Q: A tyrosine, with both a ring to pack against and a hydroxyl to hydrogen-bond with, stands out in this site on ScpB, a subunit of the SMC-Scp complex from a Saprospiraceae bacterium.

The target sequence is MSTLEQHIEVIIFTADSPVTSDFISEMLSQIHGSTITPQQVEDHINNIRKRYDDSNAIFDIFPIAGGFQLLTKKVYDPVITHVQSNLNKKRLSPAALETLSIVVYRQPVTKAVIESIRGVNSDYALQKLLEKGLVKIIGRSDDAGRPLLYAAGNGFLEHFGLNDLNDLPKLKEFKAPEESIGTPILEEE

The starting minibinder, 66 residues long, is DALAYLLRALAEYGENGEDRETYRRLRRAVDSNLAEARARGDSFLEEELEVFRRIVIEIGEEDFNR

Modelled complex:
């Protein structure tokens, strides 16, 4: 209905943690150039909640820790948990990422070389990378024992959600910081 | 995605003779993407890029401090 009510909803929607009616009223008073009270904010929140109820929305505004937070309704937790569990299966552990980076850089490489650089056993990390297709076996070394040689696999498309190898990002140019004294090391423009 | 981009950049660095200028571009790309992830509050990407950055630093020390 009102621009004010929509602004309250946007602030709550975008927040990562509960926001208080005091904070919302302060921010919106600055934006609108007039005094907006915490009570007006709470009244609008009640109207928003009624609209969510009337439309059978999948989410609601919950009072939490003295503030307000937009959350999905509890009845949907099983669906959300299932989806999040599958997304977490696609994340690389720090150990897997270390191992993959070494393979990408040193390929073709043996397990012994990977472990030499990592300083720890890499069996589990290599197994997981092989399962995901991020690493592949391309042959055997000529060294004694003829150990397996590993290289980067073609599974990048599946793991990173790309449609085509040509969609892989290339090293992009970025504005270099001036080589002046006093420039922060991690400066970003 | 930023990680895919940076892994490819690392592969290209290894393929192209491991020169200082290409290494500097790789380092700047890593640092730029890490700063962006921090600014966005993308804590998962930030953690991944911190691990990746340590490896890239170690690689540069190996390649240029021998």
């Amino acid at each position: 209905m009102s621009t004010l009510e929509q602004h309250i909803e946007v602030i709550i929607f975008t927040a990562d943690s509960p926001v208080t009616s005091d904070f919302i009223s302060e921010m919106l008073s600055q934006i609108h150039g007039s005094t907006i009270t915490p009570q007006q904010v709470e009244d609008h929140i009640n109207n928003i909640r009624k609209r969510y109820d009337d439309s059978n929305a999948i989410f609601d505004i919950f009072p939490i820790a003295g503030g307000f937070q937009l959350l999905t309704k509890k009845v949907y937790d099983p669906v959300i948990t299932h989806v999040q569990s599958n997304l977490n299966k696609k994340r690389l552990s720090p150990a897997a990422l270390e191992t993959l980076s070494i393979v990408v850089y040193r390929q073709p490489v043996t397990k012994a070389v990977i472990e030499s650089i990592r300083g720890v056993n890499s069996d589990y990390a290599l197994q997981k990378l092989l399962e995901k297709g991020l690493v592949k076996i391309i042959g055997r070394s000529d060294d004694a024992g003829r150990p397996l040689l590993y290289a980067a696999g073609n599974g990048f498309l599946e793991h990173f959600g790309l449609n085509d190898l040509n969609d892989l990002p290339k090293l992009k140019e970025f504005k270099a910081p001036e080589e002046s004294i006093g420039t922060p090391i991690l400066e970003e423009e | 995605d930023a990680l895919a981009y940076l892994l490819r950049a690392l592969a290209e660095y290894g393929e192209n003779g491991e020169d200082r200028e290409t290494y500097r571009r790789l380092r700047r790309a890593v640092d730029s993407n890490l700063a962006e992830a921090r600014a966005r509050g993308d804590s998962f990407l930030e953690e991944e890029l911190e691990v990746f950055r340590r490896i890239v630093i170690e690689i540069g020390e190996e390649d240029f401090n021998r």

How do they fit together?

A: The structures and binding changes are all computed, not measured. The binder's first helix lies along a hydrophobic stretch that includes the target's Leu97, Phe156, Phe160 and Leu171. Its third helix runs from the target's Arg91 to that tyrosine, Tyr105. Residues numbered up to 66 here are the binder's, and higher numbers are the target's.

Q: Does p.Arg28Lys tend to improve or spoil binding?

A: It is predicted to do neither, so the starting design stays the running best. Arg28, on the second helix, only grazes the target's Phe174, Ala176 and Pro177, and lysine makes no lasting contact. The pose shifts, with Tyr5 trading Leu171 for Leu168, but the arginine seems to contribute little.

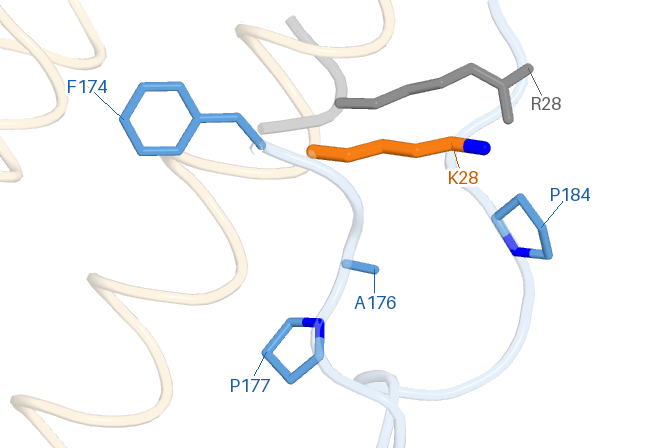
The p.Arg28Lys site near target Phe174, Ala176 and Pro177, with the old side chain gray, the new one orange and target residues blue. Here and below, any dashes link polar atoms that lie close in one sampled model; the text counts only contacts that most of the models share.

Q: Is the p.Asp1Ser/p.Leu7Met/p.Tyr13Glu variant predicted to bind more strongly?

A: No, more weakly, and it has no reliable pose. Asp1 is marginal, but Leu7 nestles against the target's Leu100, Phe156 and Phe160, and Tyr13 rests on Tyr105. Disturbing either hydrophobic contact could be costly, though their effects cannot be separated.

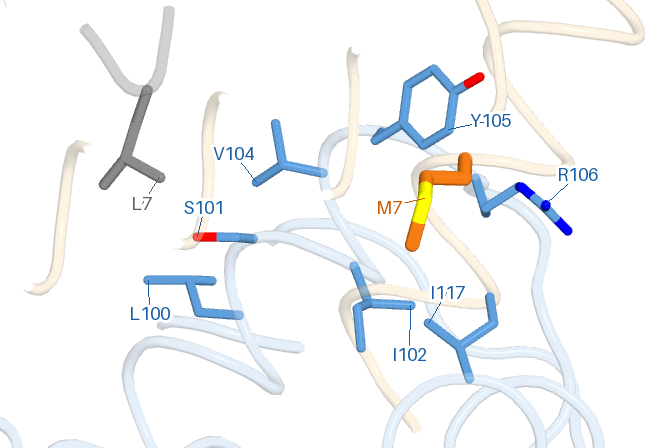
The p.Leu7Met mutation laid onto the earlier pose, near target Leu100, Ser101 and Val104.

Q: Will the target be bound less tightly after p.Ala4Phe/p.Gly14Leu/p.Ala35Lys?

A: Yes, less tightly in the prediction, with the binder's placement uncertain. Ala4 sits against the target's Phe160 and Gly14 skims Tyr105, while Ala35 makes no stable contact. Larger side chains on the first helix may simply lack room.

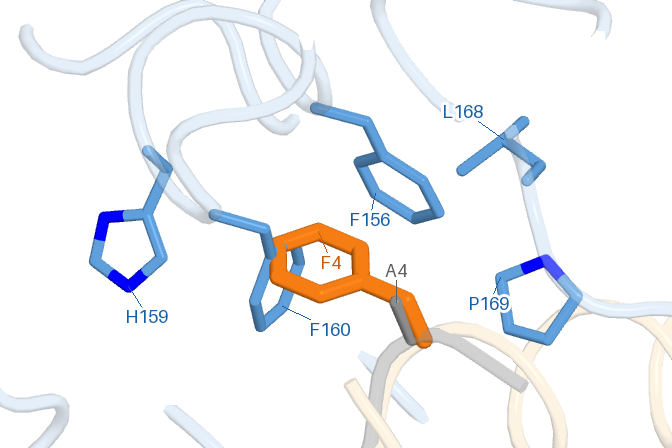
The p.Ala4Phe mutation overlaid on the earlier pose, among target Phe156, Phe160 and Leu168.

Q: Does p.Arg53Ala do anything to binding at all?

A: Not really; it is modelled as neutral and is not kept. Neither residue at this third-helix position holds on to the target. Elsewhere, Arg25 gains contact with Leu171 and Arg8 nears the like-charged Lys170, with no evident net effect.

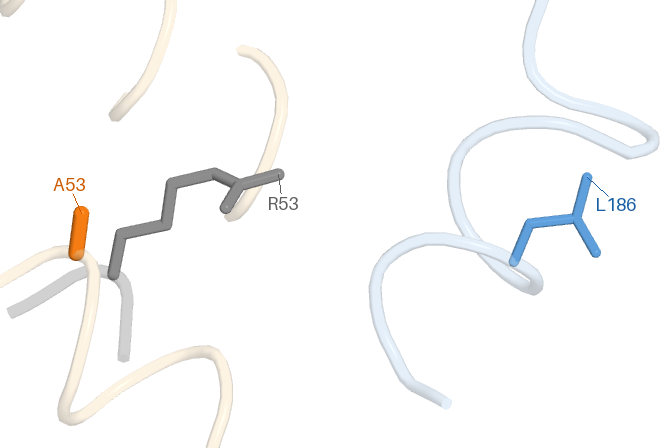
The p.Arg53Ala site, with target Leu186.

Q: Does p.Ala4Glu/p.Phe44Glu help or hurt?

A: It is predicted to hurt, and no dependable pose emerges. Ala4 loses its small nonpolar side chain beside the target's Phe160, and Phe44 loses the ring that lies on Arg91. An acid could suit arginine, so the charge beside Phe160 is the likelier culprit, though that is an inference.

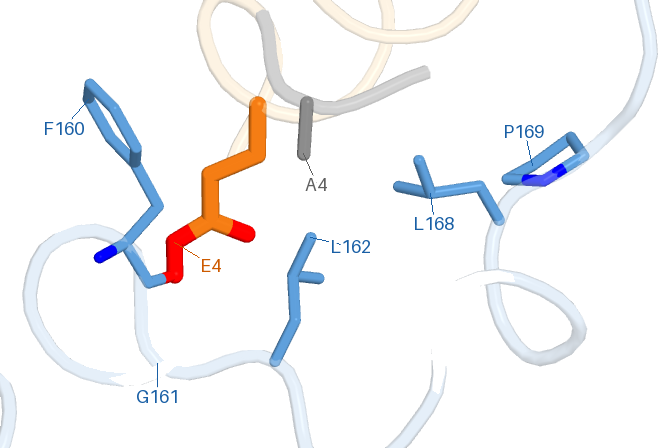
The p.Ala4Glu site near target Phe160, Leu162 and Leu168.

Q: Does p.Arg8His/p.Leu10Lys/p.Glu18Val improve binding, or is it a liability?

A: It is a predicted liability, leaving the pose unresolved. Arg8 only brushes the target's Leu165 and Leu168, and Glu18 reaches Tyr105 from a loop. Leu10 fits against Ser101, Val104 and Tyr105, where lysine would plausibly pay a price for burying its charge.

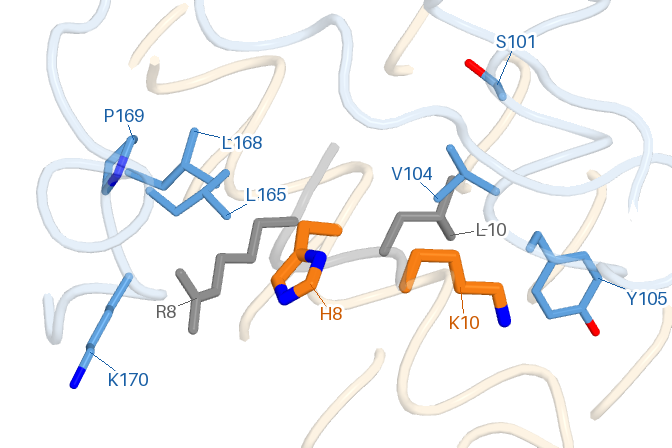
The p.Leu10Lys and p.Arg8His mutations laid onto the earlier pose, near target Val104, Tyr105, Leu165 and Leu168.

Q: Does p.Leu3Ala/p.Glu48Arg tend to improve or spoil binding?

A: It tends to spoil predicted binding, and the binder finds no convincing position. Leu3 bridges the target's Leu97 and Phe160, a span that alanine is probably too short to cover. Glu48 also touches Leu97, and reversing its charge near Arg91 may add to the loss.

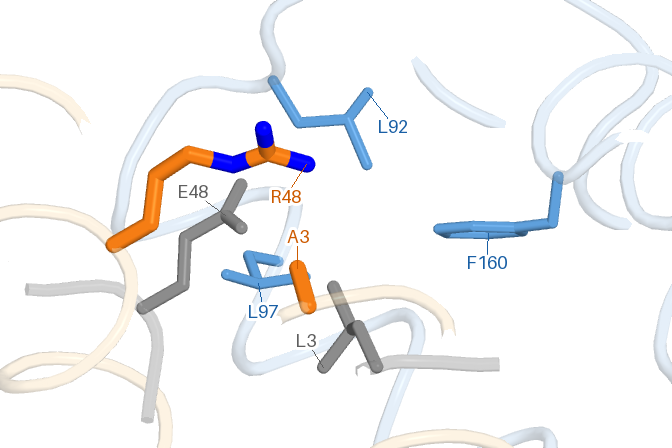
The p.Glu48Arg and p.Leu3Ala sites, with target Leu92, Leu97 and Phe160.

Q: Is p.Ile55Met predicted to bind the target more strongly?

A: Yes, more strongly, and it becomes the running best. Ile55, on the third helix, touches the target's Glu98, whereas methionine also reaches Ser101 and Ile102. Its longer, flexible chain appears to fill this surface better. Elsewhere, Arg8 hydrogen-bonds to the backbone of Leu168 and Tyr5 moves from Leu171 to Phe174, while Glu48 and Phe52 lose some packing.

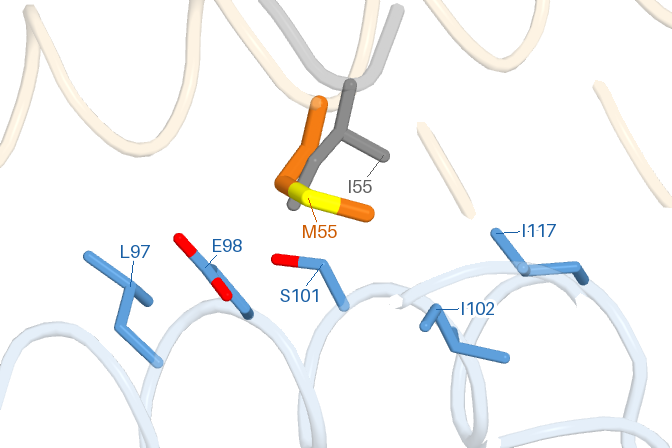
The p.Ile55Met site beside target Glu98, Ser101 and Ile102.

Q: Will the target be bound less tightly after p.Tyr5Phe/p.Asn33His/p.Val51Thr?

A: No, the prediction is tighter binding, and all three mutations carry forward. Phe5 keeps the target's Pro169 and Phe174 and regains Leu171, nonpolar neighbors that may prefer a ring without a hydroxyl. His33 rests on Phe174, which asparagine only skims. Thr51 retains valine's contacts with Pro94 and Leu97 and adds Glu98. No single mutation can be given the credit.

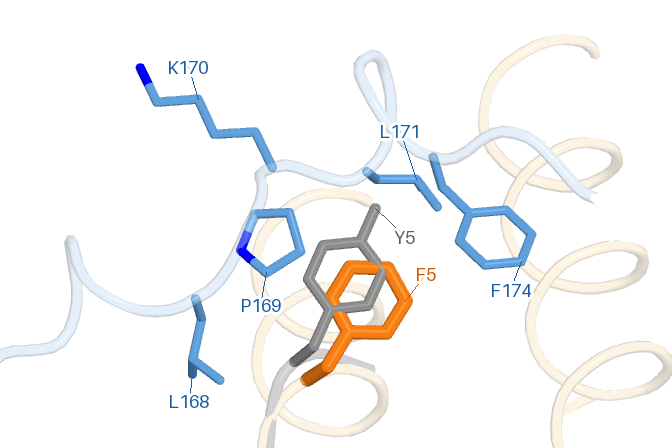
The p.Tyr5Phe site among target Pro169, Leu171 and Phe174.

Q: Does p.Asp1Asn/p.Thr22Ala/p.Met55Ala do anything to binding at all?

A: Yes, it greatly weakens predicted binding and leaves no trustworthy pose. Asp1 and Thr22 hardly meet the target, but alanine cannot match the reach of Met55 across Glu98, Ser101 and Ile102. That is the likeliest cause, given what methionine gains on its own.

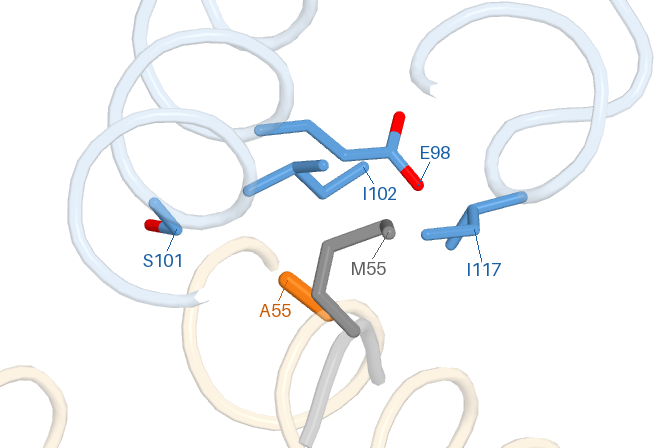
The p.Met55Ala site facing target Glu98, Ser101 and Ile102.

Q: Does p.Asp1Asn/p.Phe5Tyr/p.Phe44Leu help or hurt?

A: It hurts badly in the prediction. Residue 1 stays marginal, Leu44 still lies on the target's Arg91, and restoring Tyr5 drops the contact with Leu171. That fits a preference for phenylalanine, but these modest changes do not explain so large a loss.

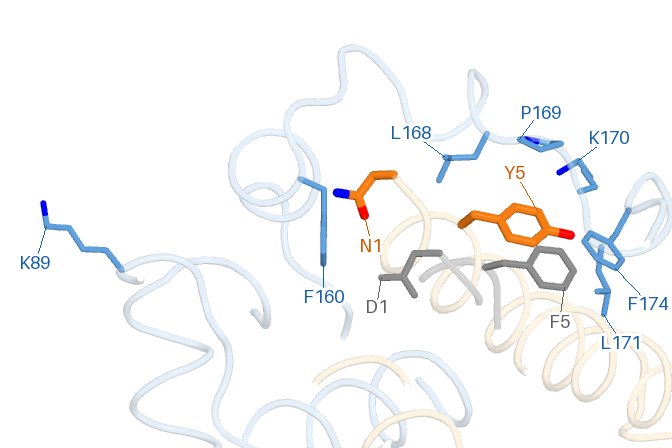
The p.Phe5Tyr and p.Asp1Asn sites, with target Phe160, Pro169, Leu171 and Phe174.

Q: Does p.Glu18Arg/p.Glu62Ile improve binding, or is it a liability?

A: It improves predicted binding by a wide margin, giving a new running best. Arg18 stays on the target's Tyr105, though close to the like-charged Arg106. Ile62, late in the third helix, gives up glutamate's salt bridge with Arg106 and packs against Ile117. Charge pairing alone would suggest a loss, so the new hydrophobic contact, or arginine's fit against the ring, may outweigh it.

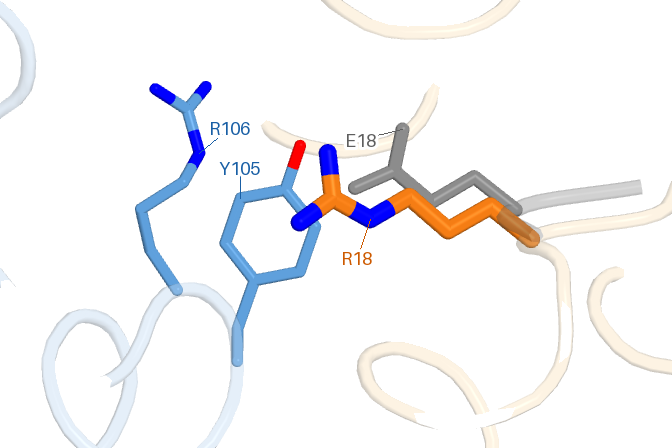
The p.Glu18Arg site beside target Tyr105 and Arg106.

Q: Does p.Leu3Glu/p.Arg25Trp/p.Phe44Trp tend to improve or spoil binding?

A: It tends to spoil it in the model. Glu3 keeps the target's Phe160 but loses Leu97, and brings a charge to a greasy patch. Trp25 keeps Leu171 but loses arginine's contact with Lys172, while Trp44 lies on Arg91 as phenylalanine does. The bigger rings find no new partners.

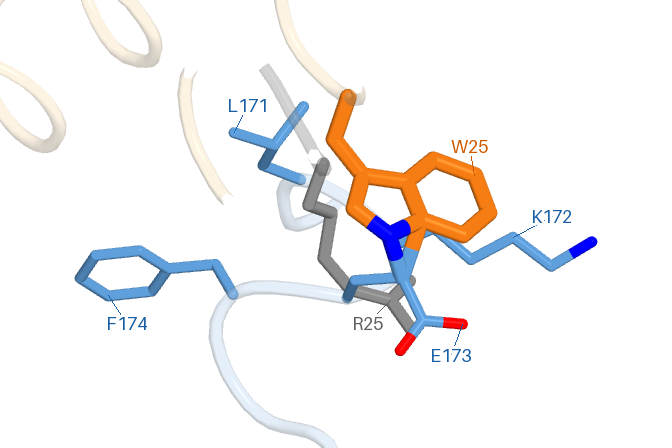
The p.Arg25Trp site near target Leu171 and Lys172.

Q: Is the p.Phe44Asp/p.Glu48Asp variant predicted to bind more strongly?

A: Yes, more strongly, and it takes over as the running best. Asp44 still packs on the target's Arg91 and adds a salt bridge and a backbone hydrogen bond. Asp48 forms a salt bridge with Arg91 too, where glutamate makes only glancing contact, and Glu47 joins them. Clustered acids appear to suit this loop arginine. Farther off, Leu7 gains Leu97 and Glu12 hydrogen-bonds to the backbone of Leu171.

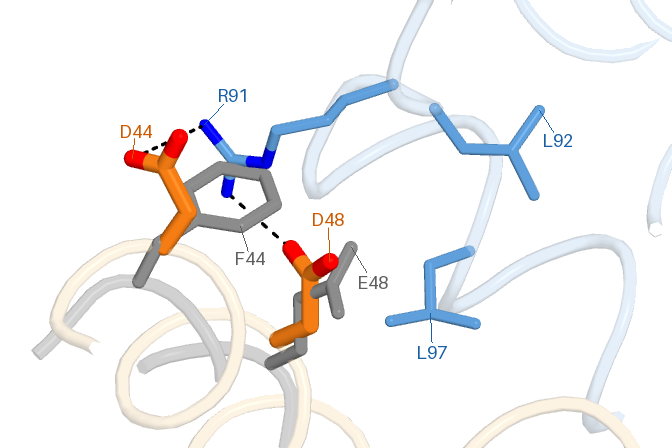
The p.Glu48Asp and p.Phe44Asp sites, with target Arg91, Leu92 and Leu97.

Q: Will the target be bound less tightly after p.Leu3Val/p.Ala9Phe?

A: Yes, far less tightly by prediction, with no settled pose. Valine may fall short of spanning the target's Leu97 and Phe160 as Leu3 does. Ala9 already touches Leu171, so a ring there may crowd the interface.

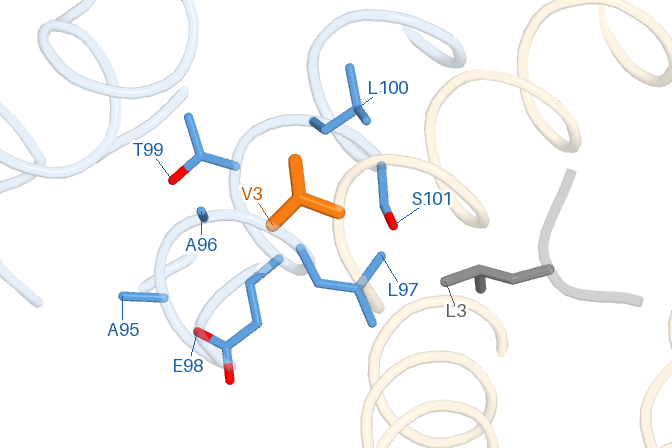
The p.Leu3Val mutation superimposed on the earlier pose, near target Leu97 and Leu100.

Q: Does p.Leu3Met/p.Thr51Phe do anything to binding at all?

A: Yes, it sharply weakens predicted binding, and the pose becomes doubtful. Methionine is hydrophobic but may not reproduce the fit of Leu3 between the target's Leu97 and Phe160. Thr51 sits against Pro94 and Leu97, where phenylalanine may be too bulky.

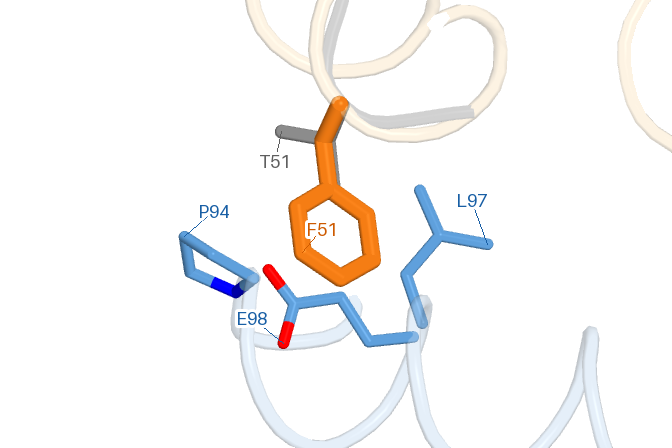
The p.Thr51Phe mutation laid onto the earlier pose, beside target Pro94, Leu97 and Glu98.

Q: Which design is best overall?

A: The one carrying p.Tyr5Phe/p.Glu18Arg/p.Asn33His/p.Phe44Asp/p.Glu48Asp/p.Val51Thr/p.Ile55Met/p.Glu62Ile. It is predicted to bind far better than the start, with a confidently modelled interface.

Its sequence is DALAFLLRALAEYGENGRDRETYRRLRRAVDSHLAEARARGDSDLEEDLETFRRMVIEIGEIDFNR

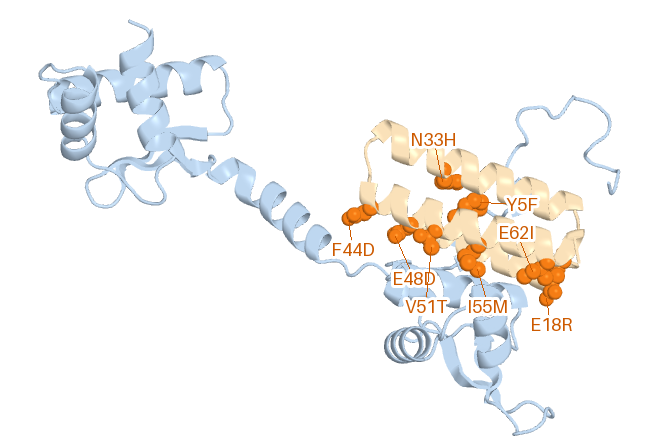
The final complex, with the target pale blue, the binder pale orange and side chains that differ from the start as orange spheres.

Q: What does this target want from a binder?

A: The predictions favor a closely fitted hydrophobic first helix: Leu3 and Leu7 against the target's Leu97 and Phe160, Phe5 against Pro169 and Leu171, and small alanines at 4 and 9. The target's Tyr105 is surrounded by Leu10, Tyr13, Arg18 and Ile59, with a hydrogen bond from Asp63. Along the third helix, the predictions favor acids at 44, 47 and 48 for Arg91, a compact residue at 51, methionine at 55 reaching Ile102, and isoleucine at 62 against Ile117.

They disfavor replacing Leu3, putting charges at 3, 4 or 10, adding bulk at 4, 9 or 51, and trimming 55 to alanine. These cautions come from combined mutations, so each is less certain than the gain from Met55, which appears on its own.